The binder, an antibody Fv, covered a surface made mostly of loops, with a little helix and strand, on the nitrite reductase/ring-hydroxylating ferredoxin subunit from Aquimarina (possibly a single domain of it). Nothing was measured in the laboratory; all structures and outcomes were computed.

Target: MKYILSIISLLLFISCADDDRIQNPYLPNVAVNFQVNLNLPQFNELDFPGGSAVLRREDTGIYGTYIRNIDNTTFVAFELTDPNHKIQACSSLNVANEKATCGCSDANSYNLIFGQPEDSSLPYSLKAYRVQKQGNILTITN

Starting design: VH: EVQLLESGGGLVQPGGSLRLSCAASGFLFDFVEMNWVRQAPGKGLEWVSSITYDGGDTYYADSVKGRFTISRDNSKNTLYLQMNSLRAEDTAVYYCAGWSIEKNRYVWGQGTTVTVSS VL: DIQMTQSPSSLSASVGDRVTITCRSSQRIYKNLNWYQQKPGKAPKLLIFVADALVSGVPSRFRGSGSETDFTLTISGLQPEDSATYYCQQYYSHPYTFGGGTKVEIK

Predicted structure:
């Protein structure tokens, strides 16, 4: 009984490592490595829990990155490209009121707390980036 | 360096055919929608055609539908526009344009000139 | 097709002026709008996308605003190098239509 549970846990770890690298056929693995200085006025909202910012510039992913302050220690970051169909100009997500909405006719929408699609039949959540805070500097990486 | 370069423009008679090429370099070409946009002499910009990253879906302006064919060869990082049954109103500078993931913006070529006259 | 109505078609202004260009879509496009600058003999240059996102390296005197159907490009403190033709373009759905353009001249 005890050894059977251990074997199952080991098999799950092996499977996760390989499958995670190729699970979204629509979004390329582009390099993301940029910093946000929380002292800048454009990021005033991001300096408190529940605050957020949108960055659409070089090194912010395919169409840009949304960042949200959870509790001043934990931040989340999401790619602003619809992960559920071929990339088009309309695939750039429109951000309003903690929701990201695809500009294409499908109007796929995602909550910006966890990146989950509002239509649970959609197979992919928003692509997440890692966020690390040191002092007043956030570093966002993939 | 991210760059798009059009070629294949020239002078052609009405009813003739011409094939435009757009070579991409420094571009994550396989993951972006590509576009042809034209500008007639002294006129504004007109969108002509789009093609999805894999070539699976194509879109055309009504003015060119049935006469123009957009295609791409991702192994060569090249976009094409086959133009058949050319008309005088097709006279324009033709630009290719695409989203650059590297730059997080649209990148345009310098354009190639197509002149349709008898 | 979504028609983009841009106004004015031309304007003349002095260095330092505030210039406003408007673009109206025939249906809702949310914020799926680009603003371009084009100088004679050159390809268009993207200034603003998603209606209000300034492209990196574009001067901060350029500002985009609006959503849904009504959009504005504002140049605060017009400079000699801003003499150009400006276009809006929607990218909500194919065909990705352009506005008719606004030619900005320096007095």
């Amino acid at each position: 009984m005890k050894y059977i549970l251990s074997i199952i846990s080991l098999l799950l770890f092996i499977s996760c490592a390989d499958d995670d690298r190729i699970q979204n056929p629509y979004l390329p693995n582009v390099a993301v490595n940029f910093q946000v200085n929380l002292n800048l006025p454009q990021f005033n909202e991001l300096d408190f829990p529940g605050g957020s910012a949108v960055l659409r510039r070089e090194d912010t992913g395919i169409y840009g990155t949304y960042i949200r302050n959870i509790d001043n220690t934990t931040f989340v970051a999401f790619e602003l490209t619809d992960p559920n169909h071929k990339i088009q100009a309309c695939s750039s997500l429109n951000v309003a009121n903690e929701k990201a909405t695809c500009g294409c006719s499908d109007a796929n929408s995602y909550n910006l707390i966890f990146g989950q699609p509002e239509d649970s039949s959609l197979p992919y959540s928003l692509k997440a980036y890692r966020v690390q805070k040191q002092g007043n500097i956030l570093t966002i990486t993939n | 360096e991210v760059q798009l370069l059009e070629s294949g423009g020239g002078l052609v008679q009405p009813g003739g055919s011409l094939r435009l090429s757009c070579a991409a370099s420094g571009f994550l070409f396989d993951f972006v929608e590509m576009n042809w946009v034209r500008q007639a002499p002294g006129k504004g910009l007109e969108w002509v055609s789009s093609i999805t990253y894999d070539g699976g879906d194509t879109y055309y302006a009504d003015s060119v539908k049935g006469r123009f064919t957009i295609s791409r060869d991702n192994s060569k990082n090249t976009l094409y526009l086959q133009m058949n049954s050319l008309r005088a109103e097709d006279t324009a500078v033709y630009y290719c344009a695409g989203w650059s993931i590297e730059k997080n913006r649209y990148v345009w070529g310098q354009g190639t000139t197509v002149t349709v006259s008898s | 097709d979504i028609q983009m109505t841009q106004s004015p078609s031309s304007l003349s202004a002095s260095v330092g002026d505030r210039v406003t260009i408007t673009c109206r879509s025939s249906q809702r496009i949310y914020k799926n709008l680009n603003w371009y600058q084009q100088k004679p003999g050159k390809a268009p240059k993207l200034l603003i996308f998603v209606a209000d996102a300034l492209v990196s390296g574009v001067p901060s005197r350029f500002r985009g605003s609006g959503s849904e159907t009504d959009f504005t490009l504002t140049i605060s403190g017009l400079q000699p190098e801003d003499s150009a033709t400006y276009y809006c373009q929607q990218y909500y759905s194919h065909p990705y239509t352009f506005g008719g353009g606004t030619k900005v001249e320096i007095k």

Residues were numbered sequentially along each chain, not by an antibody scheme. Each mutant was built on and compared with the template, the best design up to that point.

The first mutant combined heavy-chain W99L + light-chain S56Q. The CDR-H3 tryptophan had hydrogen-bonded to the backbone of target I62 and packed against target Y63, while the serine had no steady contact. Binding was expected to be weaker than the template's. No reliable pose emerged. Leucine lacks the indole's broad face and NH donor, a plausible cause, although neither change was tested alone.

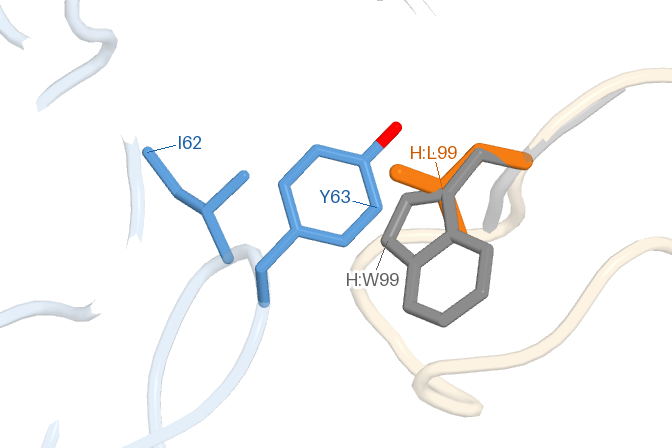
Heavy-chain W99L beside target I62 and Y63, with the old side chain in gray, the new one in orange and target residues in blue. Throughout, dashed lines are the polar contacts of just the one model drawn; the description keeps to bonds found in a majority of the models.

In heavy-chain E33L + light-chain F49Q, the glutamate had packed on target Q88 and hydrogen-bonded to the backbone of target A89, and the framework phenylalanine had lain against target R56. The complex was predicted to form far less readily. The mutant could not be placed with confidence. Losing a hydrogen-bond acceptor, an aromatic partner for the arginine, or both may have been responsible.

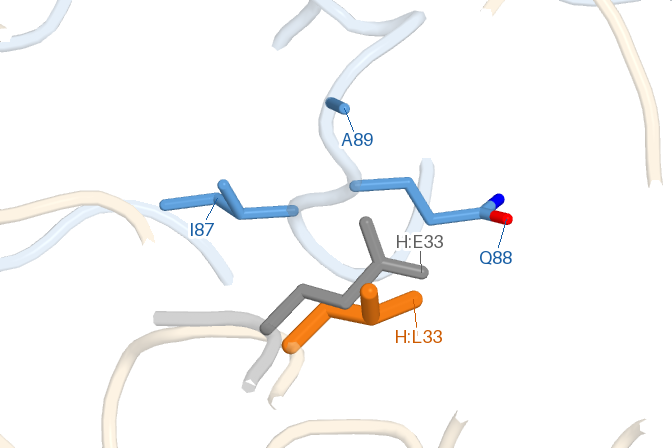
Heavy-chain E33L with target I87, Q88 and A89.

Heavy-chain N104D + light-chain N32L replaced two asparagines. The first had packed on target R57 and hydrogen-bonded to the backbone of target G61 and I62; the second had grazed target S92, N94 and G103. This sequence was predicted to bind much more loosely, and its pose was uncertain. Aspartate may have been unwelcome near backbone carbonyls and acidic target E58, but the leucine could also have contributed.

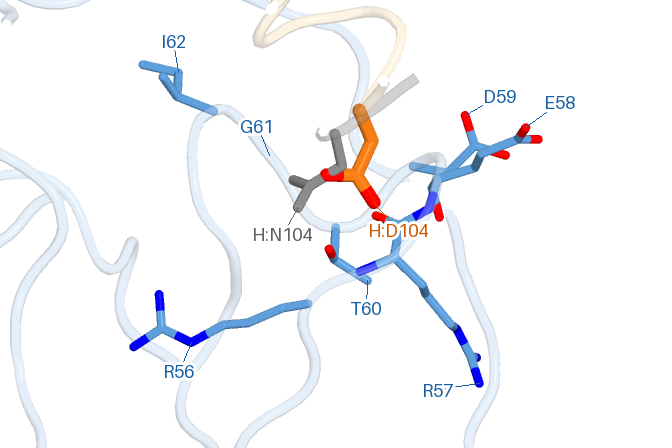
Heavy-chain N104D, laid onto the earlier design's pose, with target R56 through I62.

In heavy-chain E102K + light-chain H94N, the glutamate had only brushed target E58 and D59, and the histidine target Q88. Predicted binding went up, and this mutant became the template. The lysine packed on target D59, forming a salt bridge and a backbone-to-backbone hydrogen bond, while the asparagine remained marginal. Charge reversal beside an acidic loop was the likelier explanation, though it was not isolated.

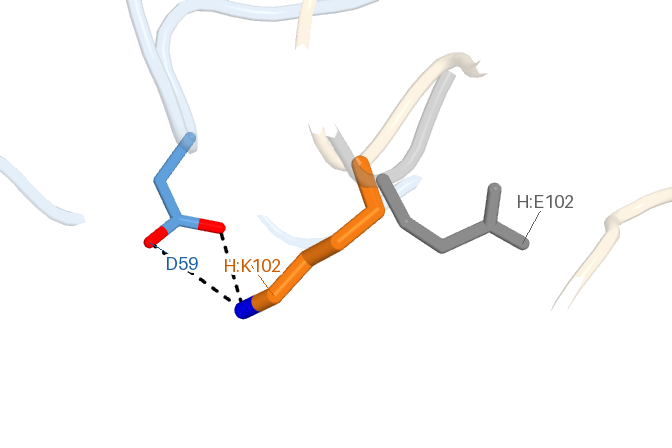
Heavy-chain E102K with target D59.

Heavy-chain Y59D + N104F altered a tyrosine at the edge of target Q88 and the asparagine that bonded to target G61 and I62 and now packed on target R56, R57 and Y63. Binding was expected to be weaker than the template's. The aspartate made no steady contact. The phenylalanine gave up the hydrogen bonds but spread over target R56, R57, E58, I62 and Y63, and heavy-chain K102 lost target D59. This pair alone could not show which change was costly.

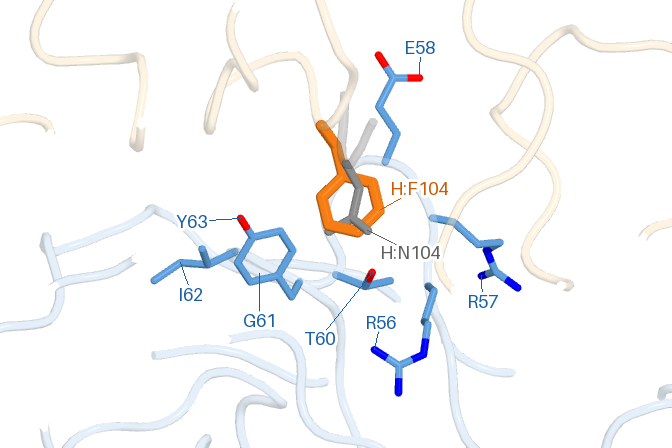
Heavy-chain N104F with target R56, R57, E58 and T60 through Y63.

Heavy-chain E33Q, made alone, put an amide in place of the carboxylate that met target Q88 and the A89 backbone. The modelled complex formed far less readily, with no dependable pose. Because glutamine nearly preserves glutamate's shape, the site probably needed the charged acceptor itself, consistent with the earlier result for leucine.

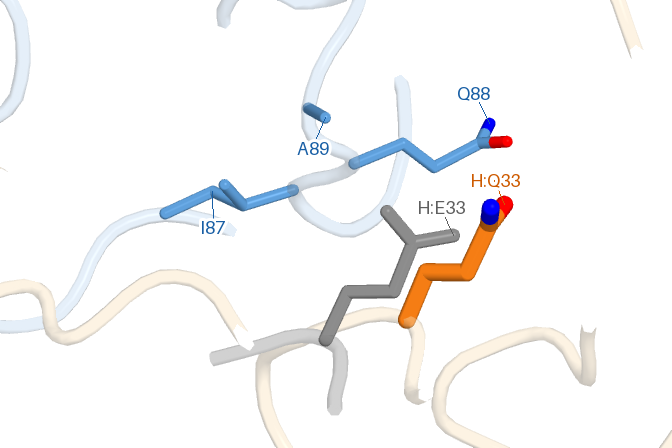
Heavy-chain E33Q with target I87, Q88 and A89.

In heavy-chain F31M + light-chain Y92Q, the phenylalanine had rested on target P28 and the tyrosine on target G103, C104 and S105. The sequence was predicted to bind more loosely. Methionine kept the proline contact, but glutamine only skimmed its surroundings, and heavy-chain K102 again lost target D59. A flat ring may have covered the exposed backbone around target G103 better, although the two changes were not separated.

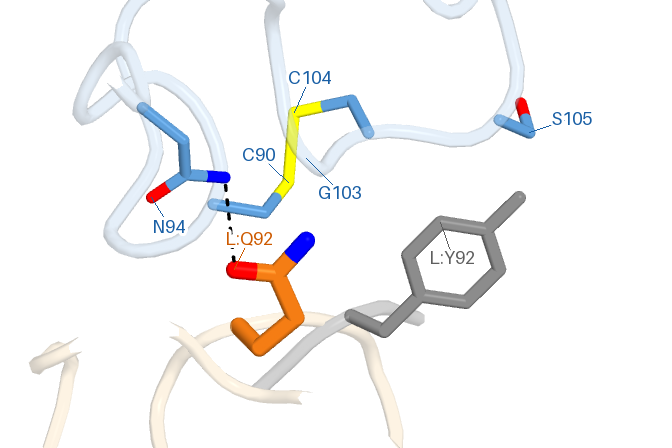
Light-chain Y92Q with target C90, N94, G103, C104 and S105.

Heavy-chain N104F was then made alone, again removing the asparagine's hydrogen bonds to target G61 and I62. Computed binding rose, and the change was carried forward. The ring packed on target R56, R57, E58, I62, Y63 and G64. Heavy-chain K102 let go of target D59, while heavy-chain R105 gained a salt bridge to target E58. Broad packing apparently outweighed the lost bonds. The comparison also implicated heavy-chain Y59D in the earlier decline, perhaps through ring loss or added charge near heavy-chain E33 and D57.

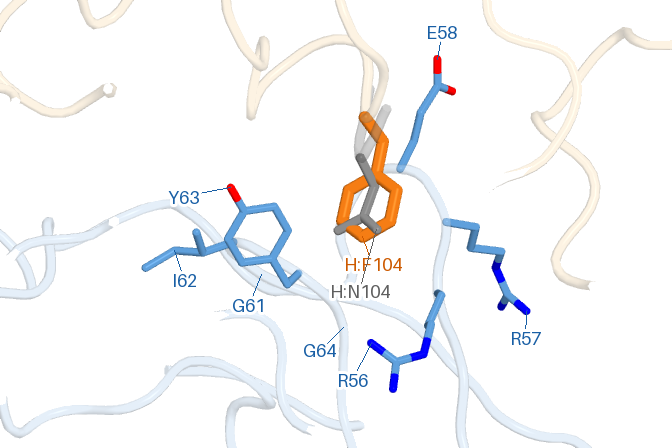
Heavy-chain N104F with target R56, R57, E58 and G61 through G64.

In heavy-chain I101V + light-chain Y30L, the isoleucine had packed on target V30 and I62, and the tyrosine had scarcely reached target N94. Binding was expected to be stronger than the template's, and both changes were kept. Valine preserved the hydrophobic contacts, leucine packed on target N94, and the backbone of light-chain K31 gained a hydrogen bond to that residue. CDR-L1 may have settled closer, though either change could have helped.

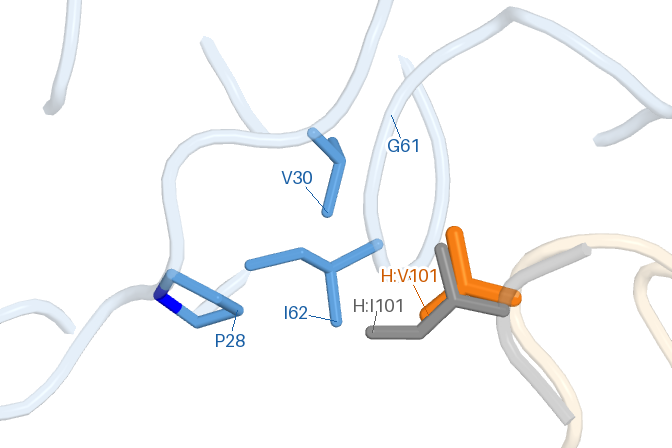
Heavy-chain I101V with target P28, V30, G61 and I62.

Heavy-chain Y53S + light-chain A53S replaced a tyrosine packed on target K86 and an alanine at the fringe of target R56. The complex was predicted to form more readily, and this mutant became the template. Each serine made only glancing contact with the same partner as before, so the contacts did not explain the gain.

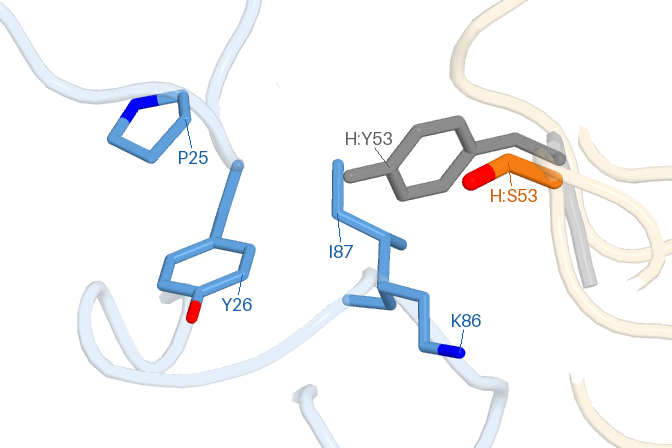
Heavy-chain Y53S with target P25, Y26, K86 and I87.

Heavy-chain Y59H exchanged the tyrosine bordering target Q88 for a smaller ring. The sequence was predicted to bind about as tightly, and the template was retained. Histidine made no steady contact, and heavy-chain E33 lost a hydrogen bond to target Q88. This peripheral position seemed to tolerate a largely neutral ring better than it had an acid.

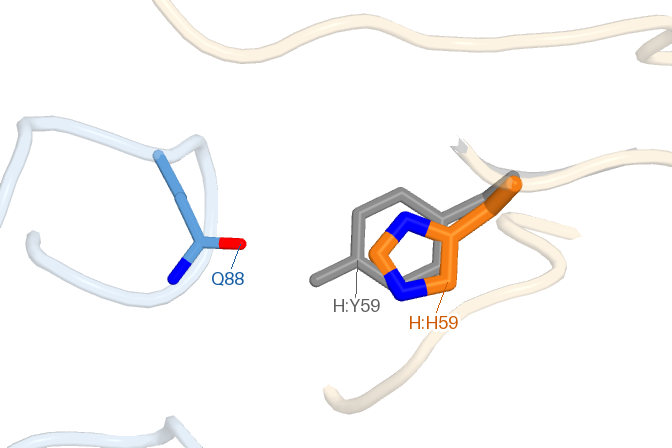
Heavy-chain Y59H with target Q88.

Heavy-chain S53Y + D57G reverted the serine that grazed target K86 and removed an aspartate salt-bridged to the same lysine. Predicted binding went down. Tyrosine packed on the lysine again, whereas glycine had no steady contact. The restored packing apparently could not replace the ion pair, although the tyrosine itself may have been unfavorable.

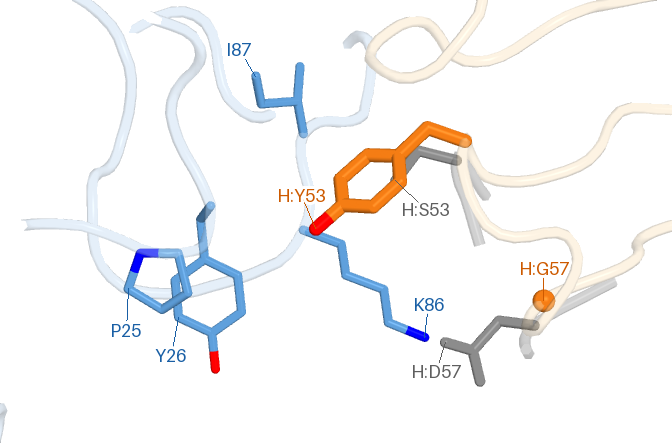
Heavy-chain S53Y + D57G with target P25, Y26, K86 and I87.

Heavy-chain F104P replaced the ring lying across target R56, R57, E58, I62 and Y63. Binding was expected to be much weaker than the template's. Proline had no lasting contact, and new packing elsewhere, including light-chain S53 on target R56 and light-chain S56 on target E58, did not compensate. Proline probably both vacated the site and constrained the CDR-H3 backbone.

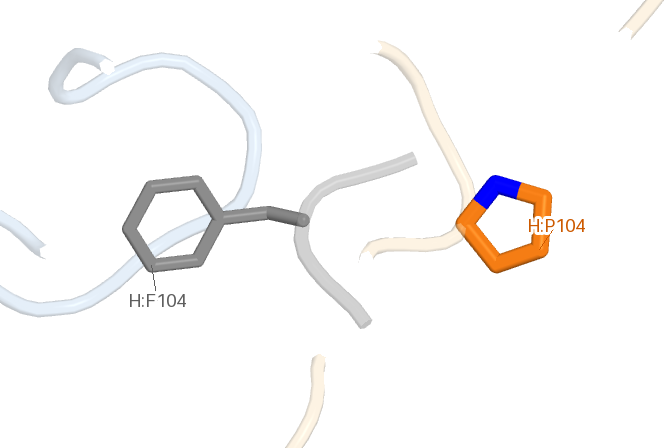
Heavy-chain F104P, with the old binder laid onto the new pose and no target residue close enough to be drawn.

Heavy-chain K102Y replaced a lysine that by then only brushed target E58. The modelled complex formed far less readily. Tyrosine found no steady partner, and direct contacts explained little of so large an effect. Attraction to the acidic loop may have mattered even without a salt bridge, which would also fit the earlier gain when lysine replaced glutamate.

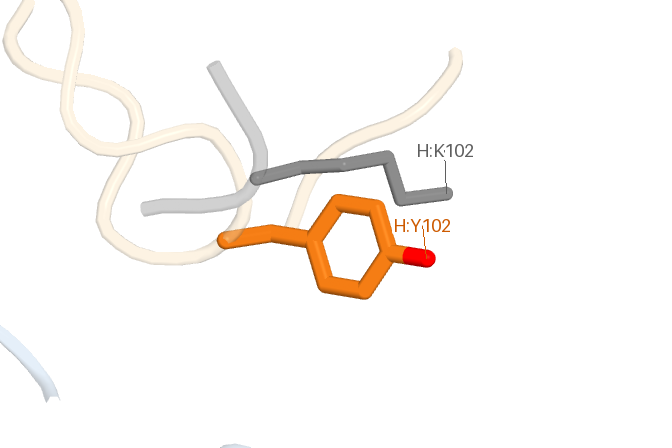
Heavy-chain K102Y, with no target residue close enough to be drawn.

Light-chain V50Q changed a valine packed on target R56. The sequence was predicted to bind with roughly unchanged tightness and was not carried forward. Glutamine kept the packing and added hydrogen bonds to target S92 and N94. These may merely have repaid the cost of stripping water from the polar groups.

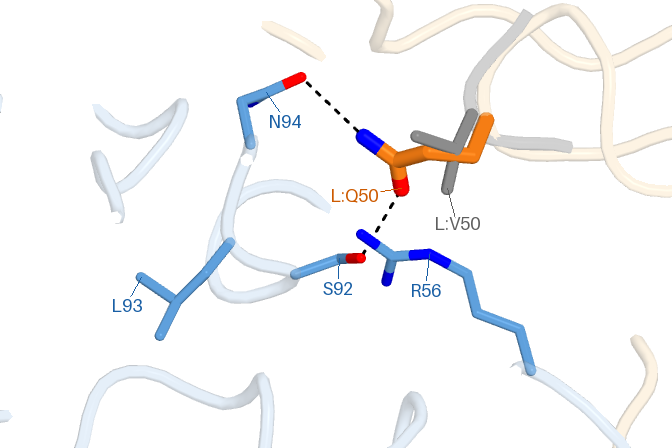
Light-chain V50Q with target R56, S92, L93 and N94.

In light-chain F49I + Y91W, the phenylalanine had packed on target R56 and the tyrosine on target A89. Computed binding fell. Isoleucine still met the arginine and tryptophan extended to target C90 and S92, but heavy-chain F104 exchanged its contact with target I62 for G64. The bulkier indole may have shifted the fit, or the arginine may have preferred an aromatic partner.

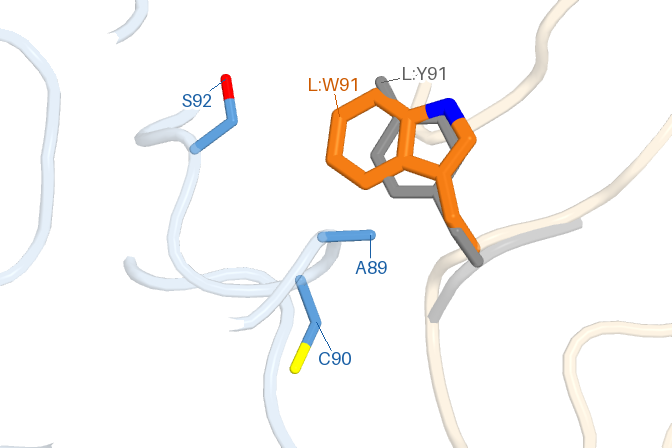
Light-chain Y91W with target A89, C90 and S92.

The best design overall carried heavy-chain Y53S + I101V + E102K + N104F and light-chain Y30L + A53S + H94N. It had a confidently modelled interface and was predicted to bind far better than the starting design.

Final design: VH: EVQLLESGGGLVQPGGSLRLSCAASGFLFDFVEMNWVRQAPGKGLEWVSSITSDGGDTYYADSVKGRFTISRDNSKNTLYLQMNSLRAEDTAVYYCAGWSVKKFRYVWGQGTTVTVSS VL: DIQMTQSPSSLSASVGDRVTITCRSSQRILKNLNWYQQKPGKAPKLLIFVADSLVSGVPSRFRGSGSETDFTLTISGLQPEDSATYYCQQYYSNPYTFGGGTKVEIK

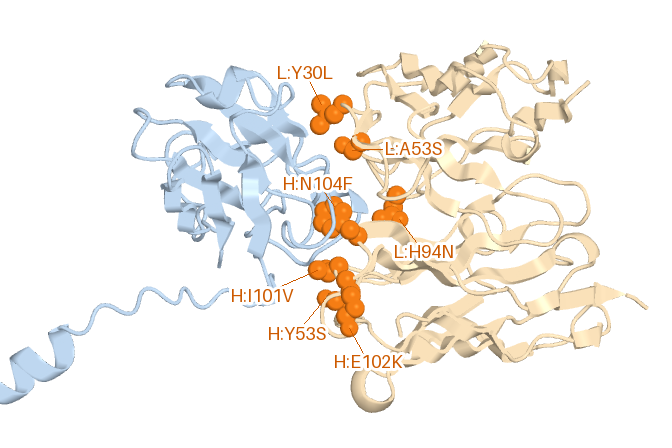
The final complex, with the target in pale blue, the binder in pale orange and side chains differing from the start as orange spheres.

Taken together, the predictions favored glutamate at heavy-chain 33 against target Q88 and A89, phenylalanine at heavy-chain 104 across the target's R56 to Y63 loop, and lysine at heavy-chain 102 near that loop's acidic residues. Each was supported by a single-change mutant. Less directly, they favored heavy-chain W99 against target I62 and Y63, a small hydrophobic residue at heavy-chain 101, and heavy-chain D54 (never varied) and D57 around target K86. The preferred design also had aromatic rings at heavy-chain 31 and light-chain 49, 91 and 92, with light-chain L30 and N32 meeting target N94.

The predictions argued against neutralizing heavy-chain E33, putting proline at heavy-chain 104 or tyrosine at heavy-chain 102, and probably against acids at heavy-chain 59, 102 or 104. Extra contacts from light-chain Q50 or W91 came with no predicted gain, suggesting that this surface rewarded matched charge and well-seated rings more than added contact alone.